Shaping a nanobody against an Asgard Trm112 family protein

This site on a Trm112 family protein from the Asgard group poses a mixed chemical problem: a binder must cover hydrophobic helices and loops while accommodating a neighboring tail of arginines and lysines.

Target: MKHRLMDLLACPIDKSWPLKLEISEEEIVSEEIPIPMQNEQTEVICNYFCNFKQFQLIEITNNEEEKVKLVDEIRKNVTLKDCKECFQIEIISGKLSCSVDENHQYKIKESIPVMLTEQQLKEIYGRKRK

Starting nanobody: EVQLVESGGGVVQPGRSLRLSCAASGFTISDYSMHWVRQAPGKGLEWIGNIEIDGNTFYNPSLKSLVTISRDDSTNTLYLQMNSLRAEDTAIYYCARNDDEYSFFGFPFESWGKGTLVTVSS

The predicted pose of the binder on its target:
Amino acid sequence: MKHRLMDLLACPIDKSWPLKLEISEEEIVSEEIPIPMQNEQTEVICNYFCNFKQFQLIEITNNEEEKVKLVDEIRKNVTLKDCKECFQIEIISGKLSCSVDENHQYKIKESIPVMLTEQQLKEIYGRKRK
Amino acid sequence: EVQLVESGGGVVQPGRSLRLSCAASGFTISDYSMHWVRQAPGKGLEWIGNIEIDGNTFYNPSLKSLVTISRDDSTNTLYLQMNSLRAEDTAIYYCARNDDEYSFFGFPFESWGKGTLVTVSS
């Protein structure tokens, strides 16, 4: 699992975001890992939260129609070099915790966050592949 | 090299419709389950739906009446039709290829596009 995924994952029960990551086992891979984006809008890969730097990339406003605002000055605190370093890390095992309800916890096993059961996957995506 | 490029995003008024495109290269989209997902600002990733190899579509129940997924095999392109857009539909929209080696949340980043921003604003 990559830190990048923390920008994307929310609690499947209460929708809280971002989740808290507790790492039990990680490794630093020596291979060059492809950075997925050549986004001309930013040099940073994450949209809203950099878990690697523990840094929020957005501003919360009081405007009901624009509660979340992207601010270029804030986003400059995370660089492409930071993202390249971040992508060299593989999280092997650990725990994802919901900030709203401490009973909502999800294990990372063999680099995979276990957030949905086989039954829940079937309910969301229709039928199983096989 | 596998590539996915989303397009068709922009600023639209509430109540309007919008069609997003996902151009695929380096593989044939009809050989894979293809997905649309989105991320609204300050929220996690939300699954929109998919189209299976056999052409059957499946949708997030909360979005089922608002969206339609299709593909054009002759142009190797995936589509997302969105109707009756609301401010809450403001998000970065991604297409993704389902890899047999990974769960839905474990998709390799190279199997995702860089996204297209949809802003629903009056």
């Amino acid at each position: 699992m990559k830190h990048r995924l923390m920008d994307l994952l929310a609690c499947p029960i209460d929708k809280s975001w971002p989740l808290k990551l507790e790492i039990s086992e990680e490794e630093i891979v020596s291979e060059e890992i492809p950075i997925p984006m050549q986004n001309e809008q930013t040099e940073v890969i994450c949209n809203y939260f950099c878990n690697f730097k523990q840094f929020q990339l957005i501003e919360i406003t009081n405007n009901e129609e624009e509660k979340v605002k992207l601010v270029d000055e804030i986003r400059k605190n995370v660089t492409l070099k930071d993202c390249k370093e971040c992508f060299q890390i593989e999280i092997i095992s650990g725990k994802l915790s919901c900030s709203v309800d401490e009973n909502h916890q999800y294990k990372i096993k063999e680099s995979i966050p276990v957030m949905l059961t086989e039954q829940q996957l079937k309910e969301i995506y229709g039928r199983k592949r096989k | 090299e596998v590539q996915l490029v989303e397009s068709g995003g922009g600023v639209v008024q509430p109540g309007r419709s919008l069609r997003l495109s996902c151009a695929a290269s380096g593989f044939t989209i009809s050989d894979y389950s293809m997905h649309w997902v989105r991320q609204a600002p300050g929220k996690g990733l939300e699954w929109i739906g998919n189209i299976e190899i056999d052409g059957n579509t499946f949708y997030n129940p909360s979005l089922k009446s608002l969206v339609t997924i299709s593909r054009d095999d002759s142009t190797n392109t995936l589509y997302l039709q969105m109707n009756s857009l609301r401010a809450e539909d403001t998000a970065i929209y991604y297409c993704a290829r389902n890899d047999d080696e990974y769960s839905f949340f474990g998709f390799p980043f190279e199997s995702w596009g860089k996204g297209t921003l949809v802003t629903v604003s009056s």

Numbering is sequential along each chain and follows no antibody scheme. All structures and effects on binding here are computed, not measured. Each step makes swaps in the parent, the best binder so far, which stays in place unless a variant improves on it.

In CDR3, S103 grazes target I112, and F109 rests against target R4, P36 and F87. Is S103V/F109I predicted to weaken binding? No, it is about unchanged. The pose shifts, I109 keeps the same partners, and V103 and binder F104 settle against target I112 and L121, respectively. The added hydrophobic contact brings no evident benefit.

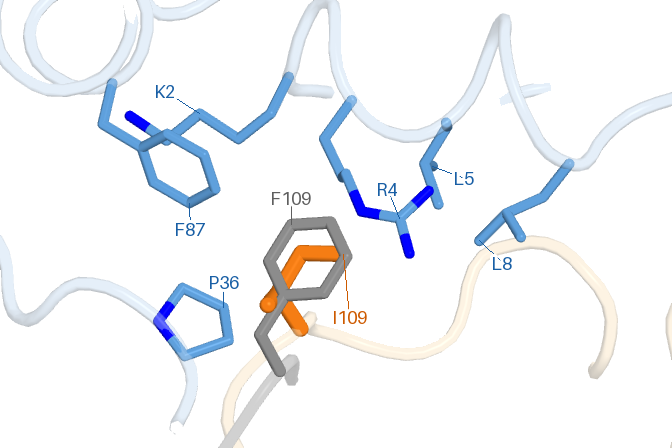
F109I near target R4, P36 and F87, with the old side chain gray, the new one orange and target residues blue. Dashes in these pictures mark polar contacts in a single prediction; the text follows the consensus of the predictions, so the two can differ.

CDR2 residue I53 has no stable partner, while S103 and E110 in CDR3 brush target I112 and P36, respectively. Is predicted binding enhanced by I53E/S103M/E110Y? No, it is essentially unaltered. None of the new residues engages, and in a shifted pose binder F105 leaves target L9 and binder F109 leaves target P36, apparently at little cost.

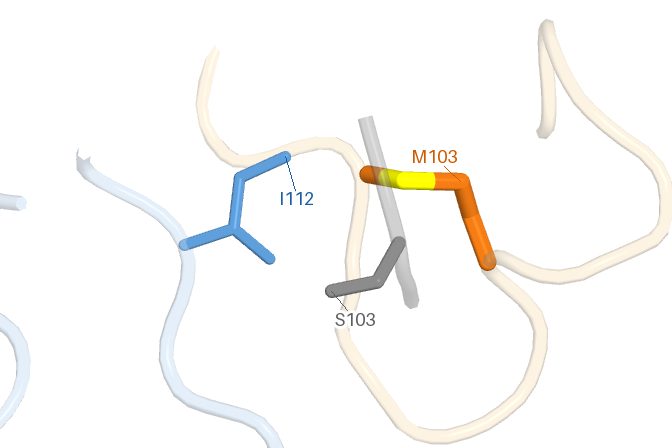
S103M with target I112.

In CDR2, E52 just reaches target R127, beside the unengaged I53. What is the expected net effect of E52D/I53Y on binding? There is almost none. D52 holds no contact, while Y53 lies against target R129 and hydrogen-bonds to the backbone of target K130. Reaching the tail is seemingly not enough here.

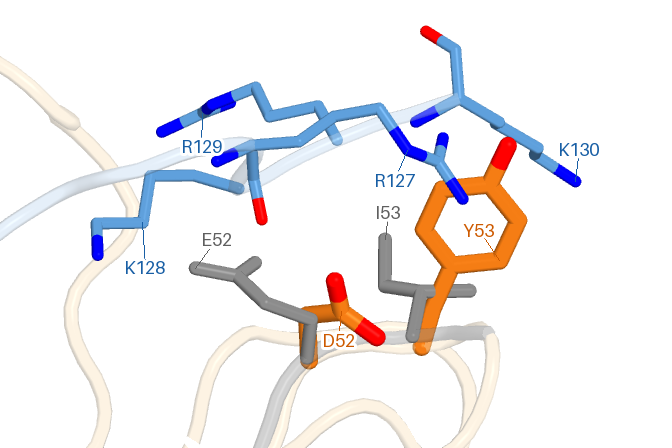
I53Y and E52D with target R127 through K130.

CDR3 residue D100 skims target R129, and binder I53 is again free. Does I53E/D100I make a weaker binder in the model? No, binding stays about level. I100 leans on target K130, but E53 finds no partner, so its negative charge probably gains little from the basic tail.

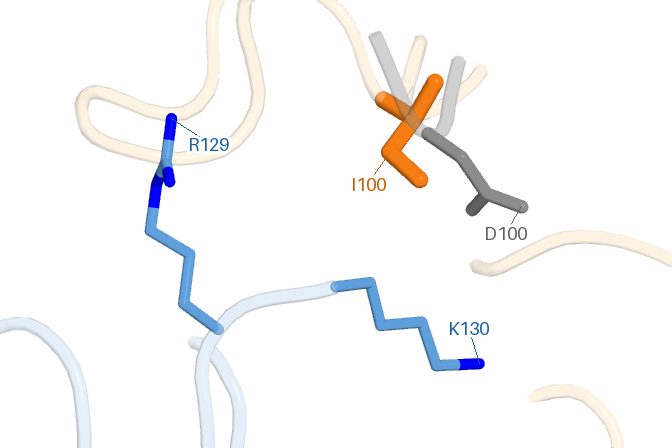
D100I with target R129 and K130.

F58 in CDR2 sits against target G126. In CDR3, D100 skims target R129, and F109 meets target R4, P36 and F87. Is computed binding enhanced by F58R/D100G/F109G? Yes, it is enhanced, and this variant becomes the parent. The pose shifts, with R58 lying along target Y125 and G126 and neither glycine holding a contact. Arginine's reach or a more flexible CDR3 may help, but their effects cannot be separated.

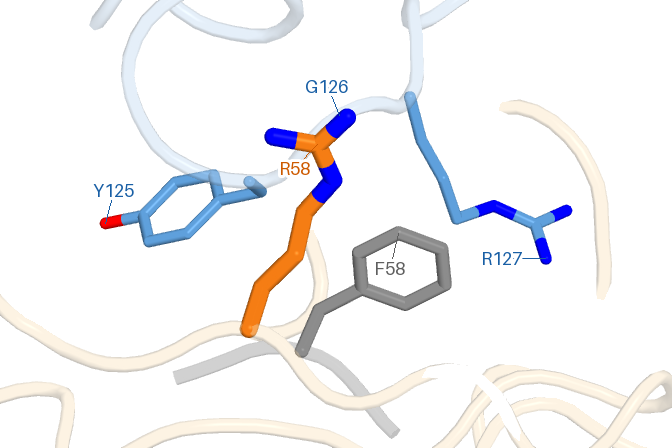
F58R with target Y125, G126 and R127.

In this parent's CDR3, E101 lies against target K130 and F104 grazes target Y125. What net effect is predicted for E101D/F104Y? Binding suffers a large loss. D101 only brushes target I112, Y104 contacts target L5 and P113, and framework W112 gains target L8. The shorter acid may give up a useful hold on the tail, or the added hydroxyl may redirect the loop.

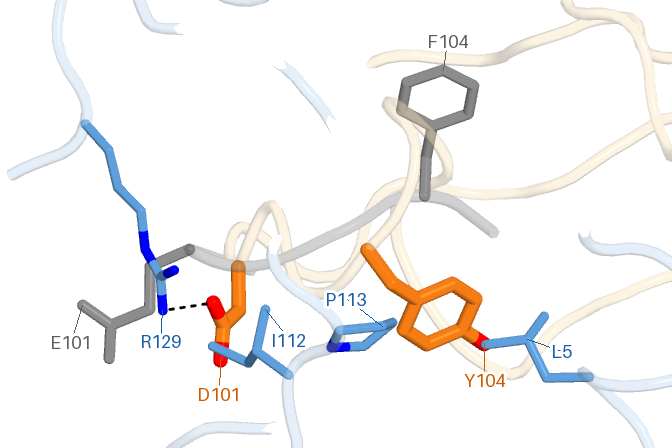
F104Y and E101D with target L5, I112, P113 and R129.

Along CDR3, F104 and G106 lightly touch target Y125 and L5, respectively, and F107 covers target L5 and P113. Is F104D/G106N/F107S expected to bind more weakly? Yes, it is weaker. In a shifted pose, D104 and S107 disengage, N106 merely skims target M1, K2 and L5, and binder R58 loses target Y125. Small polar groups probably replace aromatic rings poorly on this hydrophobic surface.

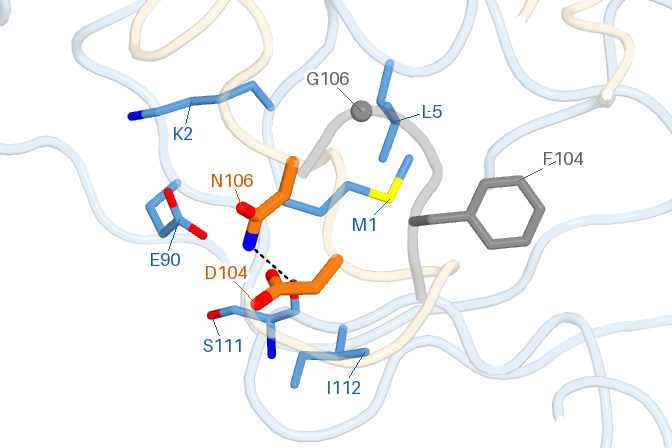
G106N and F104D with target M1, K2, L5 and I112.

Binder R58 lies along target Y125 and G126, and binder F107 covers target L5 and P113. Does R58Y/F107G enhance predicted binding? No, it is greatly diminished. No reliable binding arrangement emerges, so new contacts are unknown. Disturbing two contact patches at once is a plausible cause.

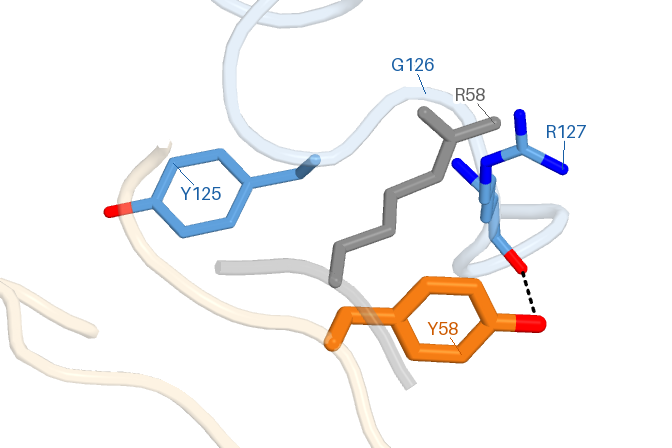
R58Y with target Y125, G126 and R127.

CDR3 residues G100 and S103 have no lasting contacts, and G106 grazes target L5. What is the modelled net effect of G100K/S103I/G106E? Binding falls sharply. The binder cannot be placed with confidence, so contacts offer no explanation, though the glycines may allow a loop shape that larger residues hinder.

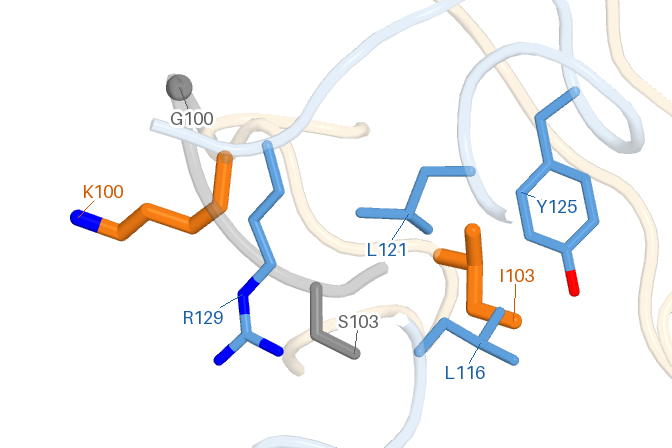
S103I and G100K with target L116, L121, Y125 and R129.

Binder E52 brushes target Y125, binder R58 meets target Y125 and G126, and binder F107 covers target L5 and P113. Is E52D/R58Y/F107G predicted to be a weaker binder? Yes, it is weaker. The pose shifts, D52 has no partner, and Y58 and G107 scarcely reach target R127 and L5, respectively. Lost packing is the likely cause. The drop is milder than with R58Y/F107G alone, which the contacts do not explain.

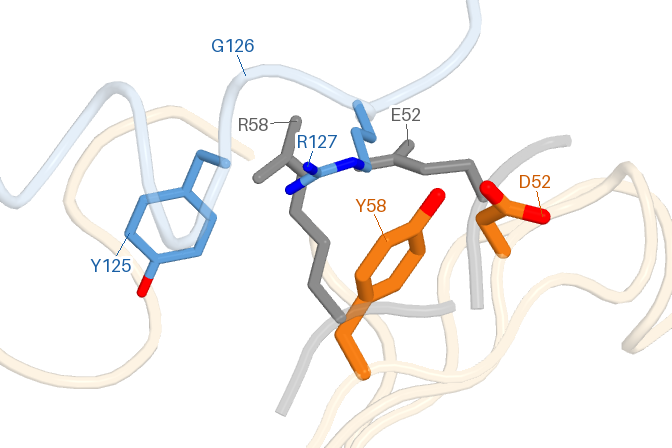
R58Y and E52D with target Y125, G126 and R127.

Binder R58 contacts target Y125 and G126, binder E101 meets target K130, and binder F104 grazes target Y125. Is computed binding enhanced by R58Y/E101Y/F104M? No, it is much diminished. The complex is too uncertain to read, although changing several residues near the tail together may undermine the hold there.

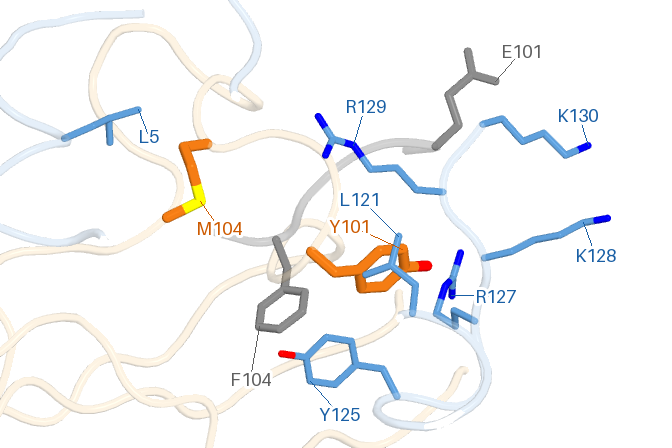
F104M and E101Y with target L121, Y125 and R127 through K130.

Binder R58 rests on target Y125 and G126, while binder G100 is unengaged. What net effect is expected from R58F/G100D, which restores two starting residues? It is a large loss in binding. In a shifted pose, F58 only skims target I124 and R127, and D100 sits against hydrophobic target I112, probably a poor home for a charge. Only F109G remains of the earlier swaps, so it appears insufficient alone.

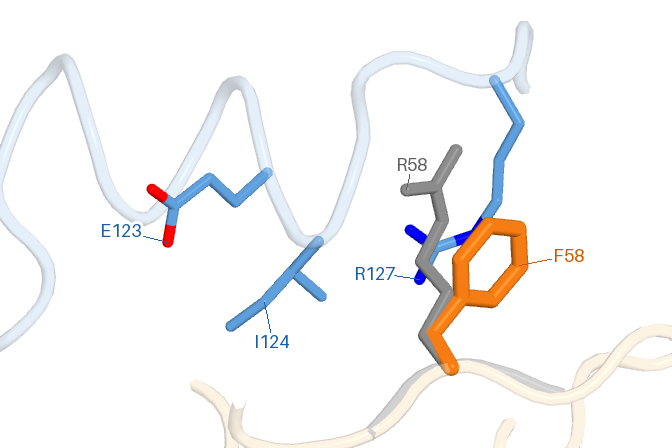
R58F with target E123, I124 and R127.

Neither H35 in CDR1 nor I53 in CDR2 touches the target consistently. Does H35W/I53Y weaken predicted binding? No, it is far stronger, and this variant becomes the parent. W35 presses against target I124 and Y125. Y53 hydrogen-bonds to target R127 and lies along target R127, R129 and K130. Binder D31 gains a salt bridge to target K130, and binder N98 and F104 gain target Y125 and L121, respectively. Meanwhile, binder W47 gives up its packing with target I124, as does binder R58 with target Y125. The broad indole plausibly suits the helix end, and tyrosine suits long basic side chains. I53Y brought no gain alongside E52D in the earlier parent, but H35W is never tested alone, so the credit belongs to the pair.

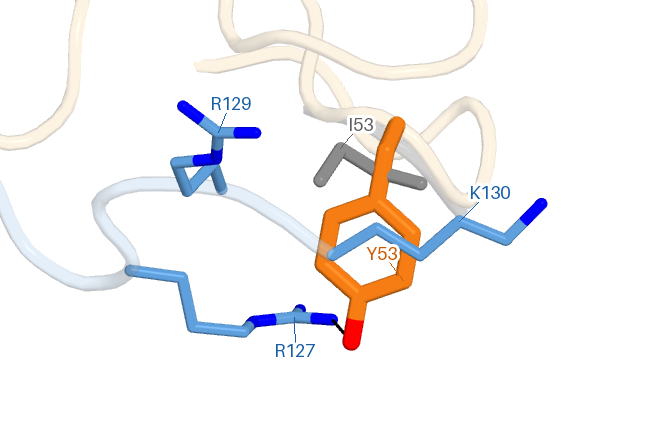
I53Y with target R127, R129 and K130.

Y32 in CDR1 now contacts target R129. In CDR3, Y102 covers target L121, K122 and Y125, while F105 nestles among target L5, L9, P113 and M115. What is the computed net effect of Y32D/Y102K/F105R? Binding drops steeply. D32 disengages, K102 moves to target I112, and R105 retains only target L9. Binder W35 loses target I124, and binder F104 loses target I112 and its backbone bond to target M115. Charged groups likely cannot reproduce the rings' packing.

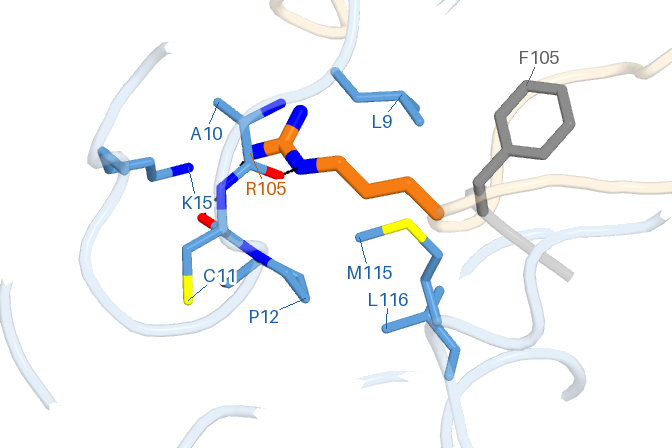
F105R with target L9, A10, M115 and L116.

Binder Y32 leans on target R129, and P108 in CDR3 on target Y125. Is predicted binding enhanced by Y32W/P108R? No, it is severely diminished. With no dependable pose, the reason is speculative: tryptophan may crowd the tail, or arginine may remove a useful proline bend.

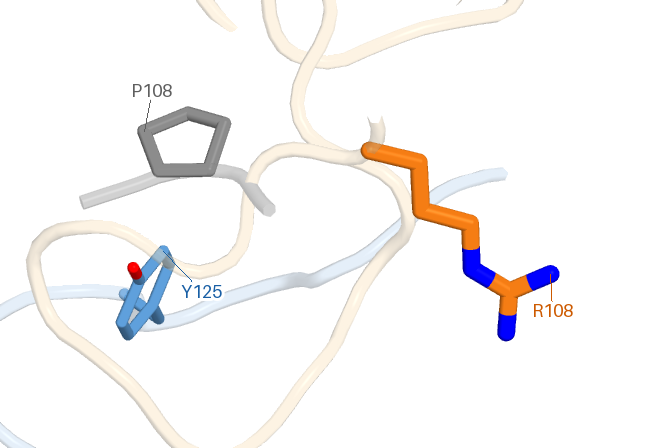
P108R with target Y125.

The backbone of binder G100 hydrogen-bonds to target K128, and binder Y102 covers target L121, K122 and Y125. Does G100Q/Y102D make a weaker binder in the model? Yes, it is far weaker. Q100 and D102 merely graze target R129 and L121, respectively. Binder W35, N98 and F104 lose target I124, Y125 and L121, in that order. Binder W47 picks up target I124 and Y125, and binder N50 bonds to the latter's backbone, without making up the deficit. The ring, the glycine or both probably support the surrounding interface.

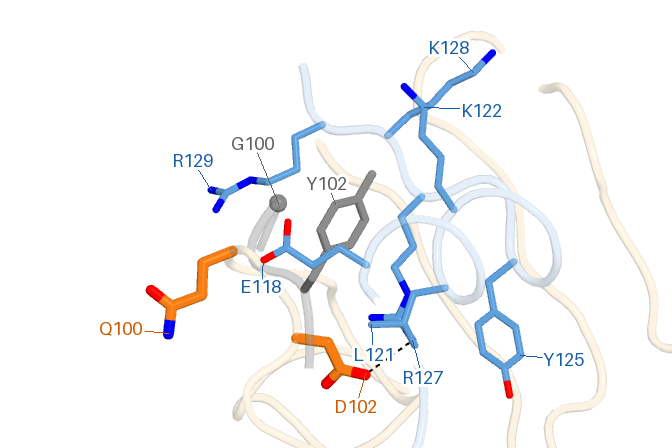
Y102D and G100Q with target L121, K122, Y125, K128 and R129.

The best design overall carries H35W/I53Y/F58R/D100G/F109G. It is predicted to bind far better than the start, with a confidently modelled interface.

Final nanobody: EVQLVESGGGVVQPGRSLRLSCAASGFTISDYSMWWVRQAPGKGLEWIGNIEYDGNTRYNPSLKSLVTISRDDSTNTLYLQMNSLRAEDTAIYYCARNDGEYSFFGFPGESWGKGTLVTVSS

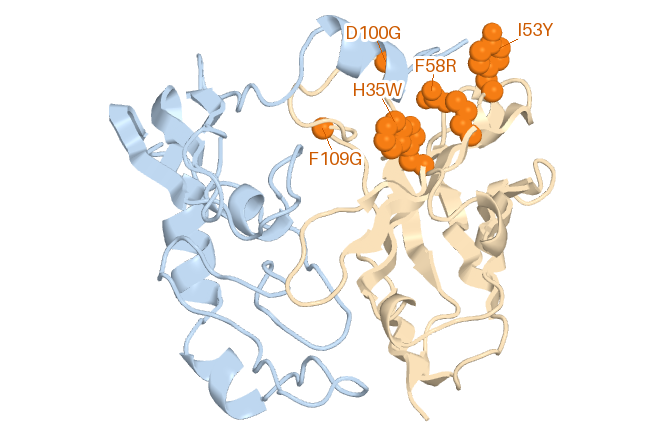
The whole final complex, with the target pale blue, the binder pale orange and side chains that differ from the start as orange spheres.

The predictions favor aromatic cover for the target's hydrophobic surface. Binder W35 and Y102, with P108, surround target Y125 and its helix. Binder F105 sits among target L5, L9, P113 and M115, while binder F104 covers target I112, V114 and L121 and pairs its backbone with target M115 and L116.

For the basic tail, they favor tyrosines and acids: binder Y32 and Y53 supply packing, and binder D31 and D54 form salt bridges to target K130 and R127, respectively. They also favor binder R58, bonded to the backbone of target E123 and I124, in combination with glycines at binder 100 and 109. Framework Q39, P41, L45, I92 and Y94 hold the region around target D7, L8, N47 and Y48, though no swap tests them.

The changes to avoid, all judged in combinations, are trading contacting rings for charged or small residues, replacing binder R58 or P108, and enlarging binder G100. Extra contacts alone do not ensure better predicted binding.